Designing an antibody Fv against an acyl carrier protein

The starting design was an antibody Fv set against a helix and neighboring loops of an acyl carrier protein from Breoghania sp. Every structure and binding outcome described here was computed, not measured.

Target: MTEYSDPIVIDEFRTLAASILHIETGTIDIDKPLNEAGMNSIEIIDFIRQVERRYNIQIQPEKLTDFTLAGIAAAVPASARG

Starting design: VH: QVQLVQSGAEVKKPGSSVKVSCRASGGTFSNYMYSWVRQAPGQGLEWMGGIIPIYNFTHYAQKFQGRVTITADASTSTAYMELSSLRSEDTAVYYCARSQAFSSSSSDFYASALAYWGQGTLVTVSS VL: AIRMTQSPSSVSASVGDRVTITCRASQSSSKDLAWYQQKPGKAPKLLIYSASTLQSGVPSRFSGSGSGTDFTLTISSLQPEDFATYYCQQEYAFTYTFGPGTKVDIK

In silico complex, binder last:
């Protein structure tokens, strides 16, 4: 059930995305591509790099099917939450 | 401080390939997006594609998909663009360009604009 | 794919004139609109990014405005060094698109 810690990861991701976009956290649709939510490509990469540092992991952006919060959260293994 | 220095002019035959280099200085090479933009004589600017070297993540303009390959070598701080199956219409000046720096903890908006440009490389494809 | 238009395609103007160039994008990506100046034989130079933010070292007579799909570059008092071609550019989903350019010539 470590994948179901994804709600906690998702909430952290909403906060980070809202900070980058300068908007309210509750307005972020986790299934909407970040570029459609208002991020440019540099902001998307900055978001991914901040996630990598937060969880001490490496993400390969070419392996993401869409740059959604849900898709990026799925790249964070439960073992990295320590 | 930032400098992008490109390889010299080339004359190529139709059907061949060209590989243009762009050596970057100033800042940490892998922390930027590098783009390739061309300009045919008397024409406008045309984006071909780009690379984010830290991820080896490339994206290409649809027009060039299948003919262009963009690579980077962090050990030499150099980006490359290779265009294959050259035609006379590919005669142009080819520019490399780099984004502004980004910060992982900034609360400010980040710009994707191309702040720094190489001097350009003329590629002539003679029929 | 995003398509960009610019208006006018060219303008003849005198030193001291106010020059306004418009750019229209086929879809909104709003905050990543950039403006570049290019002189013959030279690489483009970034003037404005994020629609309205002046790049360091660019004179304050240049300004940008607009949002959504409609954007404007204004030169409040044209100087001799401003005769050039101006391009707008938008980034969306890792793809860059340039407008066709506006040539500003001496009258």
């Amino acid at each position: 059930m470590t994948e179901y810690s994804d709600p906690i990861v998702i909430d952290e991701f909403r906060t980070l995305a809202a900070s980058i976009l300068h908007i309210e956290t509750g307005t972020i649709d986790i299934d909407k591509p970040l570029n459609e939510a208002g991020m440019n490509s540099i902001e998307i990469i900055d978001f991914i790099r901040q996630v990598e540092r937060r969880y001490n992991i490496q993400i390969q952006p070419e392996k993401l099917t869409d740059f959604t919060l849900a898709g990026i959260a799925a790249a964070v293994p439960a073992s990295a939450r320590g | 401080q930032v400098q992008l220095v490109q390889s010299g002019a080339e004359v190529k035959k139709p059907g061949s390939s060209v590989k243009v280099s762009c050596r970057a200085s100033g800042g940490t090479f892998s922390n930027y997006m590098y783009s390739w933009v061309r300009q045919a004589p008397g024409q406008g600017l045309e984006w071909m594609g780009g690379i984010i070297p830290i991820y080896n993540f490339t994206h290409y303009a649809q027009k060039f998909q299948g003919r262009v390959t963009i690579t980077a070598d962090a050990s030499t701080s150099t980006a490359y663009m290779e265009l294959s199956s050259l035609r006379s219409e590919d005669t142009a000046v080819y520019y490399c360009a780099r984004s502004q720096a980004f910060s992982s903890s900034s609360s400010d908006f980040y710009a994707s604009a191309l702040a720094y440009w190489g001097q350009g490389t003329l590629v002539t494809v003679s029929s | 794919a995003i398509r960009m238009t610019q208006s006018p395609s060219s303008v003849s103007a005198s030193v001291g004139d106010r020059v306004t160039i418009t750019c229209r994008a086929s879809q909104s990506s709003s905050k990543d609109l950039a403006w570049y100046q290019q002189k013959p034989g030279k690489a483009p130079k970034l003037l404005i990014y994020s629609a309205s933010t002046l790049q360091s070292g660019v004179p304050s007579r240049f300004s940008g405005s607009g949002s959504g799909t409609d954007f404007t570059l204004t030169i409040s008092s044209l100087q001799p060094e401003d005769f050039a071609t101006y391009y707008c550019q938008q980034e969306y989903a890792f793809t860059y698109t340039f407008g066709p350019g506006t040539k500003v010539d001496i009258k």

Numbering is sequential along each chain, and residues without a chain label belong to the target. Heavy-chain Met33, Ile52, Phe102 and Tyr110 covered a hydrophobic patch formed by Ile42 and Ile45. Heavy-chain Tyr55 lay across Ile45, Arg49 and Pro61 and hydrogen-bonded to Glu52, while heavy-chain Phe57 rested on Pro61, Glu62 and Phe67. Light-chain Asp32, Glu91 and Tyr92 hydrogen-bonded to Asn40, Ser41 and Asn35 respectively. Light-chain Lys31 formed a salt bridge with Glu43, and light-chain Phe94 touched Ser41, Ile44, Ile45 and Phe67.

In step 1, with heavy-chain M33F/S107N/Y110L/A111S, affinity was predicted to increase. Heavy-chain Phe33 stayed on Ile42, and heavy-chain Asn107 added a backbone hydrogen bond to His22. Heavy-chain Leu110 gave up the tyrosine's bond to Asp46 but kept its packing and its backbone bond to Asn40, suggesting that the hydroxyl was dispensable. Heavy-chain Ser111 only grazed the target. No single replacement could be credited, and all four were carried forward as the current lead.

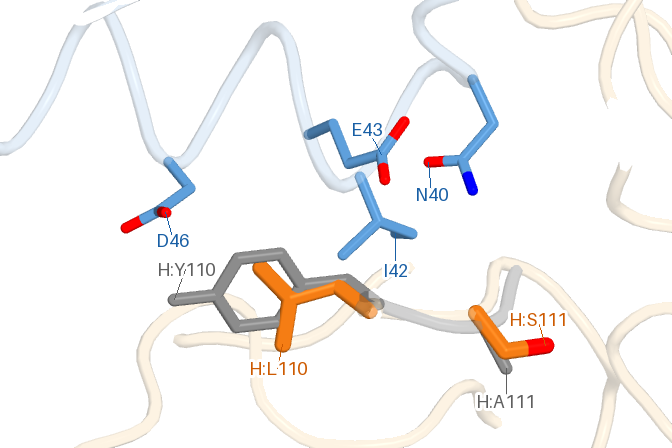
Heavy-chain Y110L/A111S near Asn40, Ile42, Glu43 and Asp46, with old side chains gray, new ones orange and target residues blue. The close-ups each come from a single predicted structure, whose polar contacts are dashed; the description keeps to bonds found in a majority of the models.

In step 2, the binder bearing heavy-chain F57Q/F102G/S111V and light-chain E91R was predicted to bind far worse than the current lead. No reliable pose emerged. Two aromatic rings were removed, one from Pro61 and Phe67 and one from the isoleucine patch, and a long cation replaced the carboxylate bonded to Ser41. Any of these might have been costly.

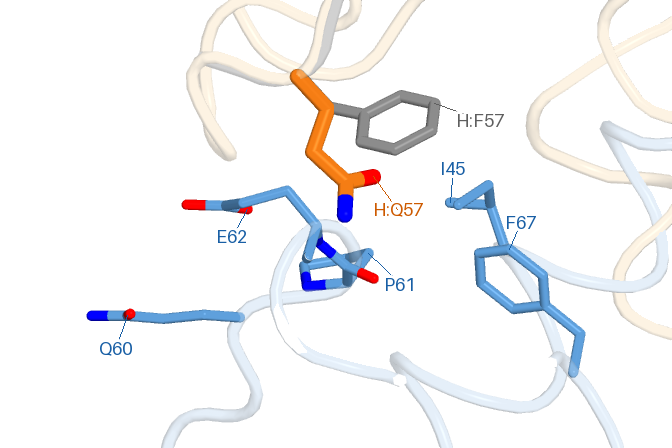
Heavy-chain F57Q on the lead's pose, beside Pro61, Glu62 and Phe67.

Step 3 brought heavy-chain Y55T/D108E and light-chain D32N/Y92K, and the computed consequence was a large loss. The complex could not be placed with confidence. Threonine was probably too short to span Ile45 to Glu52 as heavy-chain Tyr55 had, and the light-chain partners of Asn40 and Asn35 changed too.

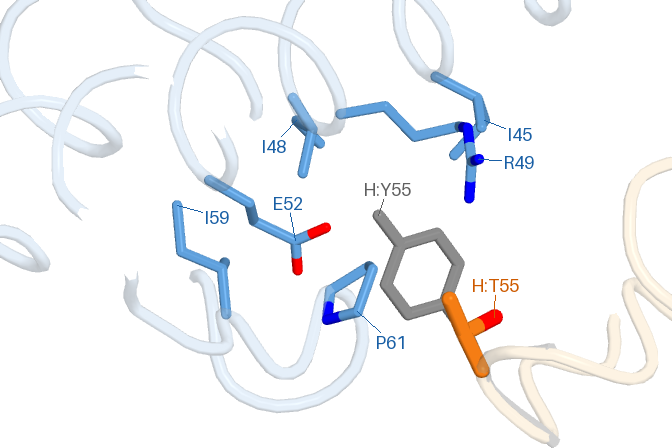
Heavy-chain Y55T on the lead's pose, beside Ile45, Arg49, Glu52 and Pro61.

Applied to the current lead in step 4, heavy-chain F109Y and light-chain Y92V/F94M disfavored binding in the model. Light-chain Val92 no longer reached Asn35. Light-chain Met94 touched Asn35 and Ser41 but lacked the phenylalanine's contacts with Ile45 and Phe67. The pose shifted, and heavy-chain Tyr109 lay on Asp46 instead of His22. The light-chain rings may have helped hold the Fv in register.

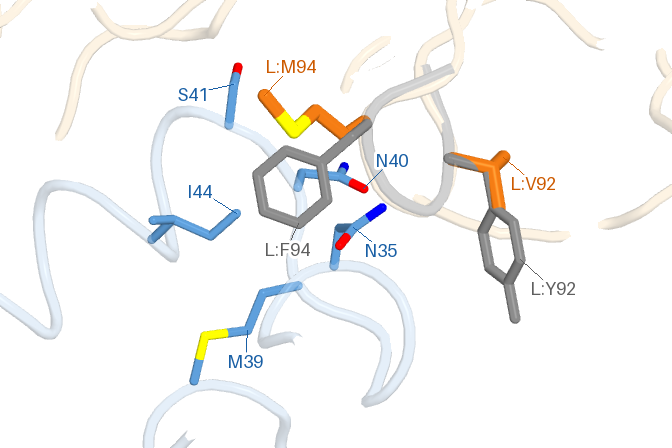
Light-chain Y92V/F94M near Asn35 and Ser41, with the old binder laid onto the new pose.

With heavy-chain N31D/I52L/S111L in step 5, predicted affinity fell sharply, and no dependable pose was found. Heavy-chain Ile52 had packed on Ile45, where leucine's different branching might fit poorly. The other two positions had scarcely touched the target, so the contacts left the size of the loss unexplained.

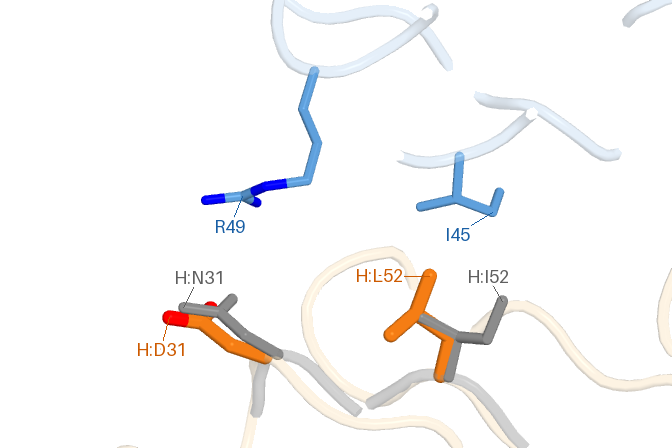
Heavy-chain N31D/I52L on the lead's pose, beside Ile45 and Arg49.

In step 6, the binder bearing heavy-chain I54M/Y55F/F57Y was expected to hold the target much less well than the current lead. Heavy-chain Phe55, lacking a hydroxyl, lost the bond to Glu52 and settled among Ile45, Ile48 and Leu64. Heavy-chain Tyr57 kept only Phe67. Heavy-chain Met54 gained packing on Arg49, evidently too little to compensate.

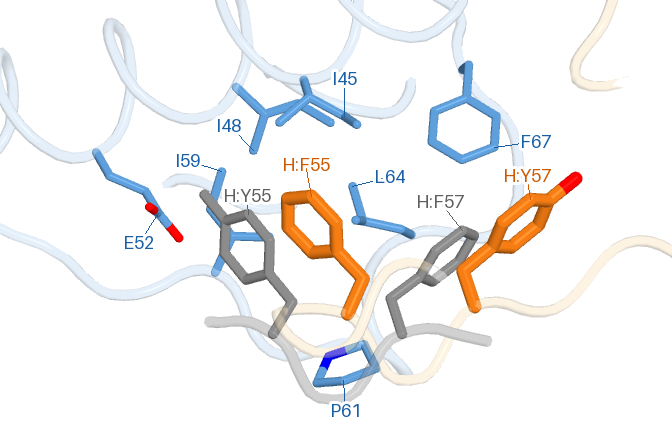
Heavy-chain Y55F/F57Y among Ile45, Ile48, Glu52, Leu64 and Phe67.

Step 7 introduced heavy-chain F57R and light-chain E91Q/F94Y, with a large predicted loss in complex formation. The Fv took a different pose. Heavy-chain Arg57 paired with Glu43, light-chain Gln91 made a backbone bond to Arg49, and light-chain Tyr94 bonded to Asp46. These new polar contacts came at the expense of the grip on Ser41 and Phe67.

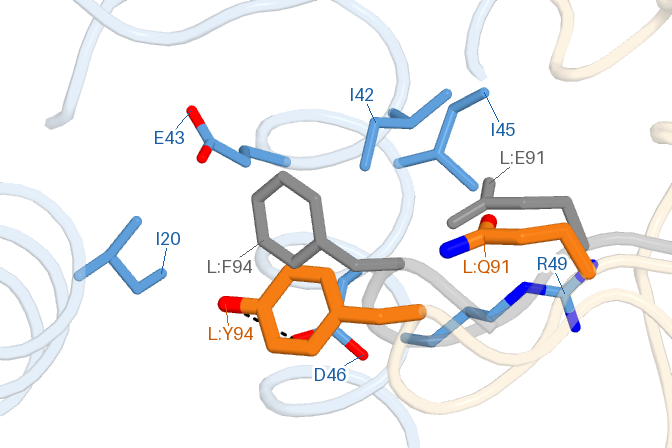
Light-chain E91Q/F94Y near Glu43, Asp46 and Arg49, with the old binder laid onto the new pose.

In step 8, heavy-chain Y55G/D108E and light-chain S30L/D32Y strongly disfavored computed binding, leaving no credible pose. Glycine removed the whole side chain that had bridged Ile45, Arg49, Glu52 and Pro61. A bulky ring also replaced light-chain Asp32, the compact partner of Asn40, so the damage may have come from either chain.

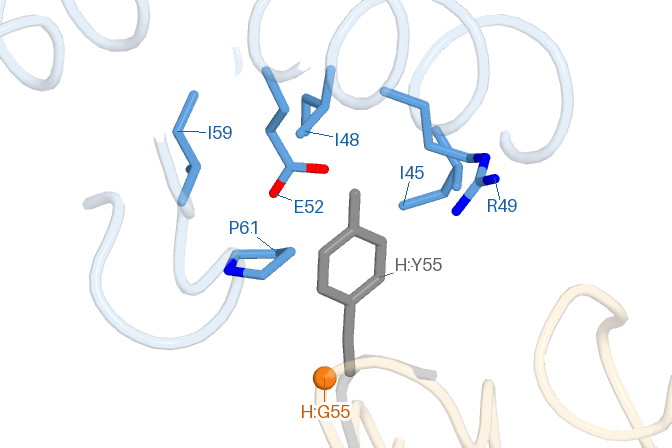
Heavy-chain Y55G on the lead's pose, beside Ile45, Arg49, Glu52 and Pro61.

With heavy-chain F57W/F102N and light-chain F94L in step 9, affinity was predicted to decrease. Small, polar heavy-chain Asn102 made no steady contact where phenylalanine had covered Ile42, Ile45 and Arg49. In a shifted pose, heavy-chain Trp57 and light-chain Leu94 both met Asn35 and Ile44, while heavy-chain Tyr55 lost Glu52 and Pro61.

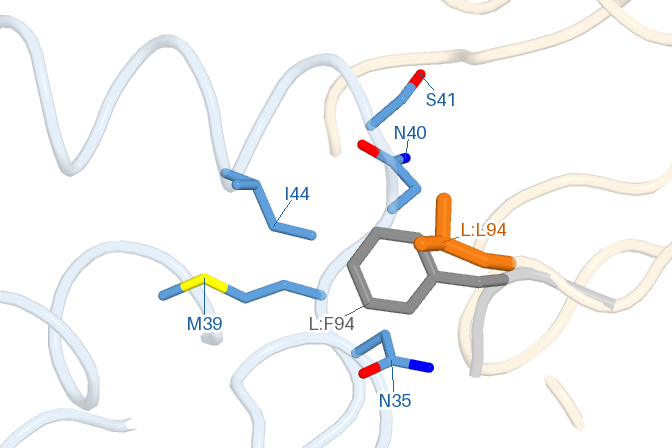
Light-chain F94L near Asn35, Asn40, Ser41 and Ile44, with the old binder laid onto the new pose.

In step 10, the binder bearing heavy-chain I52T/S111N and light-chain S30A/Y92F was modelled as binding worse than the current lead. Heavy-chain Thr52 still touched Ile45, and light-chain Phe92 stayed on Asn35 without the hydrogen bond. The other two replacements made little or no contact. Heavy-chain Phe33 left Ile42 and light-chain Glu91 lost its packing on Ser41, so the cost may have been partly indirect.

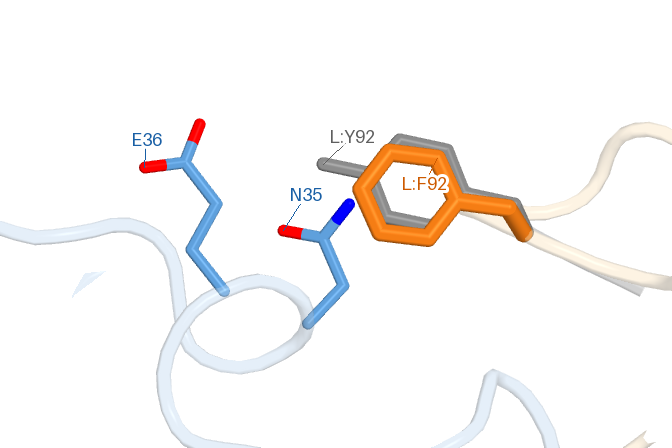
Light-chain Y92F beside Asn35 and Glu36.

Step 11 combined heavy-chain Y55F/N107E/F109N with light-chain S30N, and the computed result was a large loss. Heavy-chain Phe55 kept Ile45 and Pro61 but again lacked the bond to Glu52. Heavy-chain positions 107 and 109 both let go of His22. Light-chain Asn30 found the backbone of Asn35 and Met39, but the pose shifted and heavy-chain Leu110 lost its bond to Asn40.

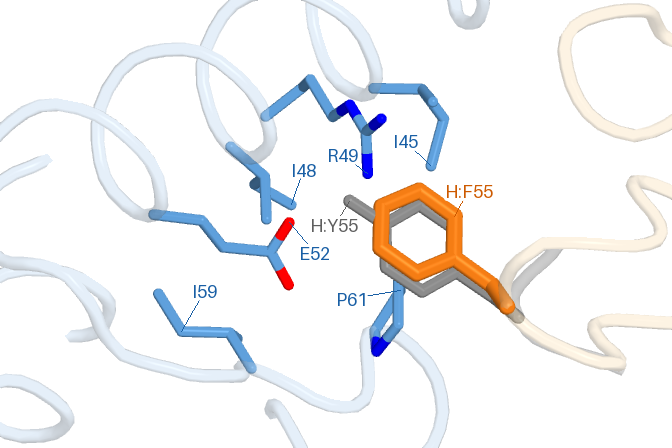
Heavy-chain Y55F beside Ile45, Arg49, Glu52 and Pro61.

Applied in step 12, heavy-chain F102Y/N107S and light-chain K31S/A93G weighed heavily against predicted binding. Heavy-chain Tyr102 traded its packing for a backbone bond to Arg49, perhaps because a hydroxyl suited the isoleucine patch poorly. The two serines lost the links to His22 and Glu43, and light-chain Gly93 only brushed the surface. The pose shifted, pulling heavy-chain Phe33 and Ile52 off the patch.

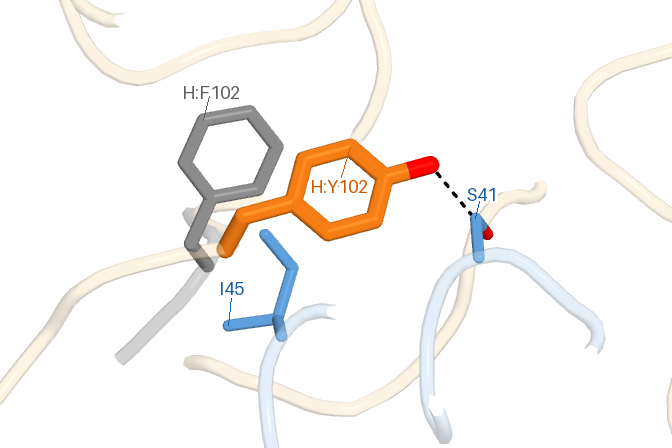
Heavy-chain F102Y near Ser41 and Ile45, with the old binder laid onto the new pose.

With heavy-chain Y55W/F102I/L110R in step 13, affinity was expected to drop. Heavy-chain Trp55, also a ring with a hydrogen-bond donor, kept the tyrosine's contacts and added Ile48 and the backbone of Ile59. However, heavy-chain Ile102 reached only Ile42, and heavy-chain Arg110 left Ile42 while forming a salt bridge with Asp46. Thinner hydrophobic cover plausibly outweighed the gains.

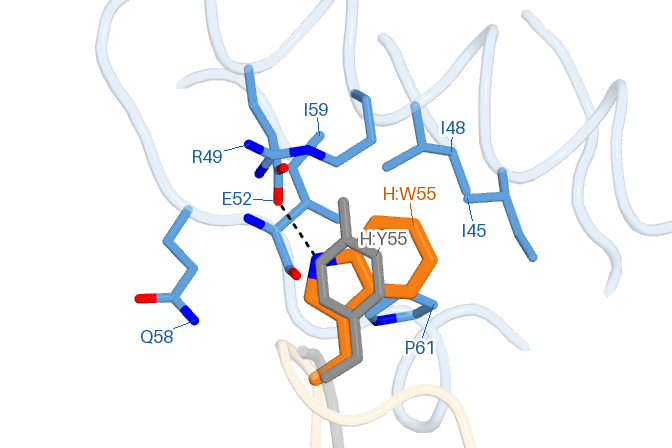
Heavy-chain Y55W among Ile45, Ile48, Arg49, Glu52, Ile59 and Pro61.

In step 14, the binder bearing heavy-chain N107H/S111I and light-chain K31Q/Y92F was predicted to bind far more weakly than the current lead. Its placement was uncertain. The replacements removed the charge facing Glu43 and the hydroxyl facing Asn35, altered the residue bonded to His22, and added bulk near Asn40 and Ile42. Their effects could not be separated.

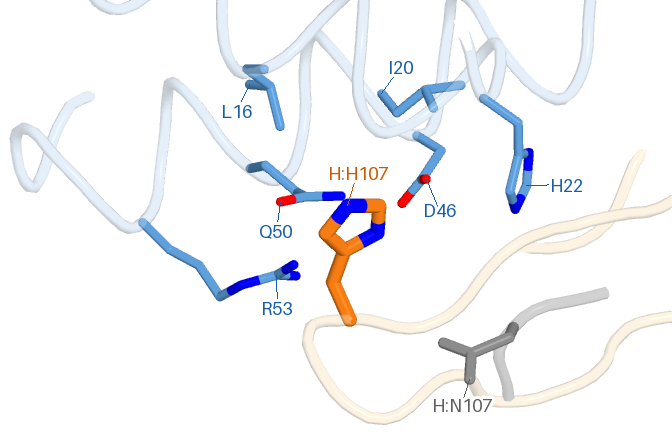
Heavy-chain N107H on the lead's pose, near Ile20, His22 and Asp46.

Step 15 tried heavy-chain Y55W/F57I/L110G, and the modelled consequence was a loss. Heavy-chain Trp55 again bonded to Glu52, but heavy-chain Ile57 touched Pro61 and Leu64 without reaching Phe67. Heavy-chain Gly110 gave up the packing on Ile42 and the backbone bond to Asn40. As in step 13, tryptophan arrived alongside losses around Ile42, so its own value remained unknown.

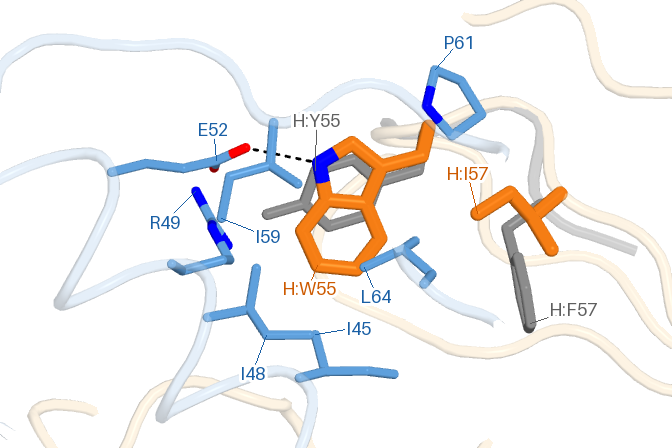
Heavy-chain Y55W/F57I beside Ile45, Arg49, Glu52, Pro61 and Leu64.

In step 16, heavy-chain S103A/S111R and light-chain F94Y strongly disfavored binding in the prediction, which gave no trustworthy pose. Heavy-chain Ser103 had only skimmed Asp46. Arginine may have crowded the loop near Asn40 and Ile42, and the added light-chain hydroxyl may have been unwelcome near Ile45 and Phe67.

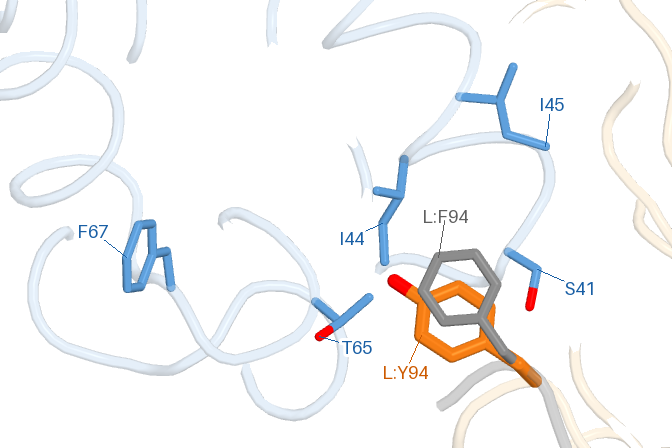
Light-chain F94Y near Ser41, Ile44, Ile45 and Phe67.

With heavy-chain Y55R/S112A and light-chain E91V in step 17, computed affinity fell steeply, and no convincing pose remained. Arginine might in principle pair with Glu52, but it removed an aromatic ring and put positive charge near Arg49. Valine's side chain could not accept hydrogen bonds from Ser41. Heavy-chain position 112 had been peripheral.

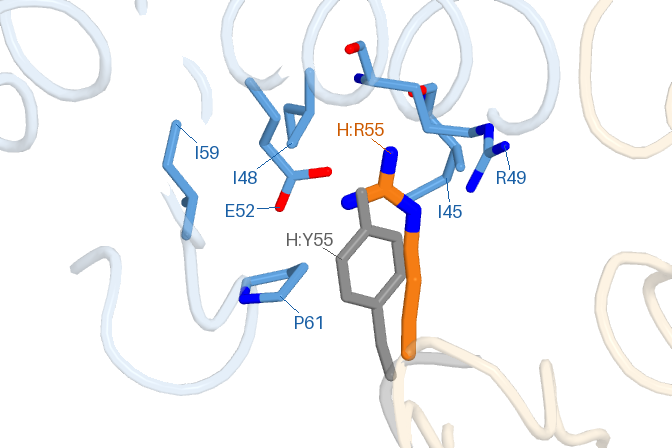
Heavy-chain Y55R on the lead's pose, beside Ile45, Arg49, Glu52 and Pro61.

In step 18, the binder bearing heavy-chain I52V/S104E and light-chain E91D was predicted to bind better than the current lead. Heavy-chain Val52 still packed on Ile45, light-chain Asp91 kept the bonds to the backbone and side chain of Ser41, and heavy-chain Glu104 made no steady contact. Heavy-chain Ser99 and Ser112 gained packing on Ile42, the latter also on Asn40, although light-chain Tyr92 lost its bond to Asn35. The two shorter side chains may have allowed a closer fit, but neither was tested alone. All three replacements were kept.

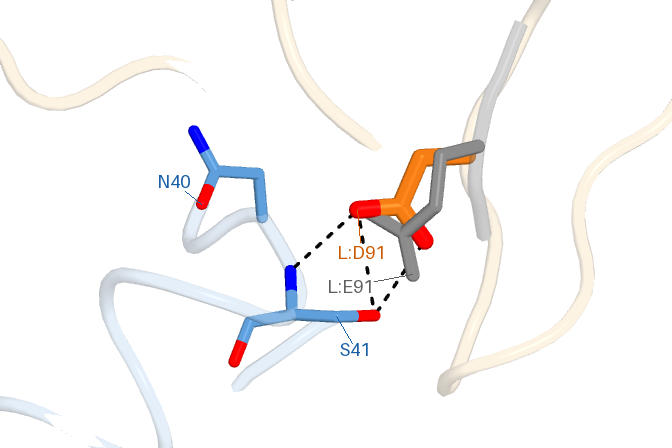
Light-chain E91D beside Asn40 and Ser41.

That design, combining steps 1 and 18, was the best overall. It was predicted to bind better than the start, with moderate confidence in its interface.

Final design: VH: QVQLVQSGAEVKKPGSSVKVSCRASGGTFSNYFYSWVRQAPGQGLEWMGGIVPIYNFTHYAQKFQGRVTITADASTSTAYMELSSLRSEDTAVYYCARSQAFSESSNDFLSSALAYWGQGTLVTVSS VL: AIRMTQSPSSVSASVGDRVTITCRASQSSSKDLAWYQQKPGKAPKLLIYSASTLQSGVPSRFSGSGSGTDFTLTISSLQPEDFATYYCQQDYAFTYTFGPGTKVDIK

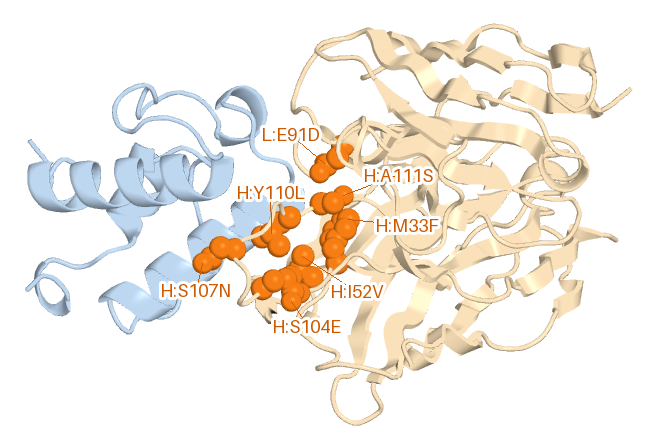
The final complex, with the target pale blue, the binder pale orange and side chains that differ from the start as orange spheres.

The predictions favored nonpolar cover over Ile42 and Ile45, supplied by heavy-chain Phe33, Val52, Phe102 and Leu110. They favored a ring with a hydrogen-bond donor at heavy-chain 55, reaching Glu52, and phenylalanines at heavy-chain 57 and light-chain 94, flanking Phe67. Asn40 and Ser41 were best met by the short carboxylates of light-chain Asp32 and Asp91, together with backbone bonds from heavy-chain 110 and light-chain 94.

The predictions argued against removing those rings or carboxylates, putting bulk at heavy-chain 111, or trading packing on Ile42 for a salt bridge. Because replacements always came in groups, these preferences remained inferences about each position.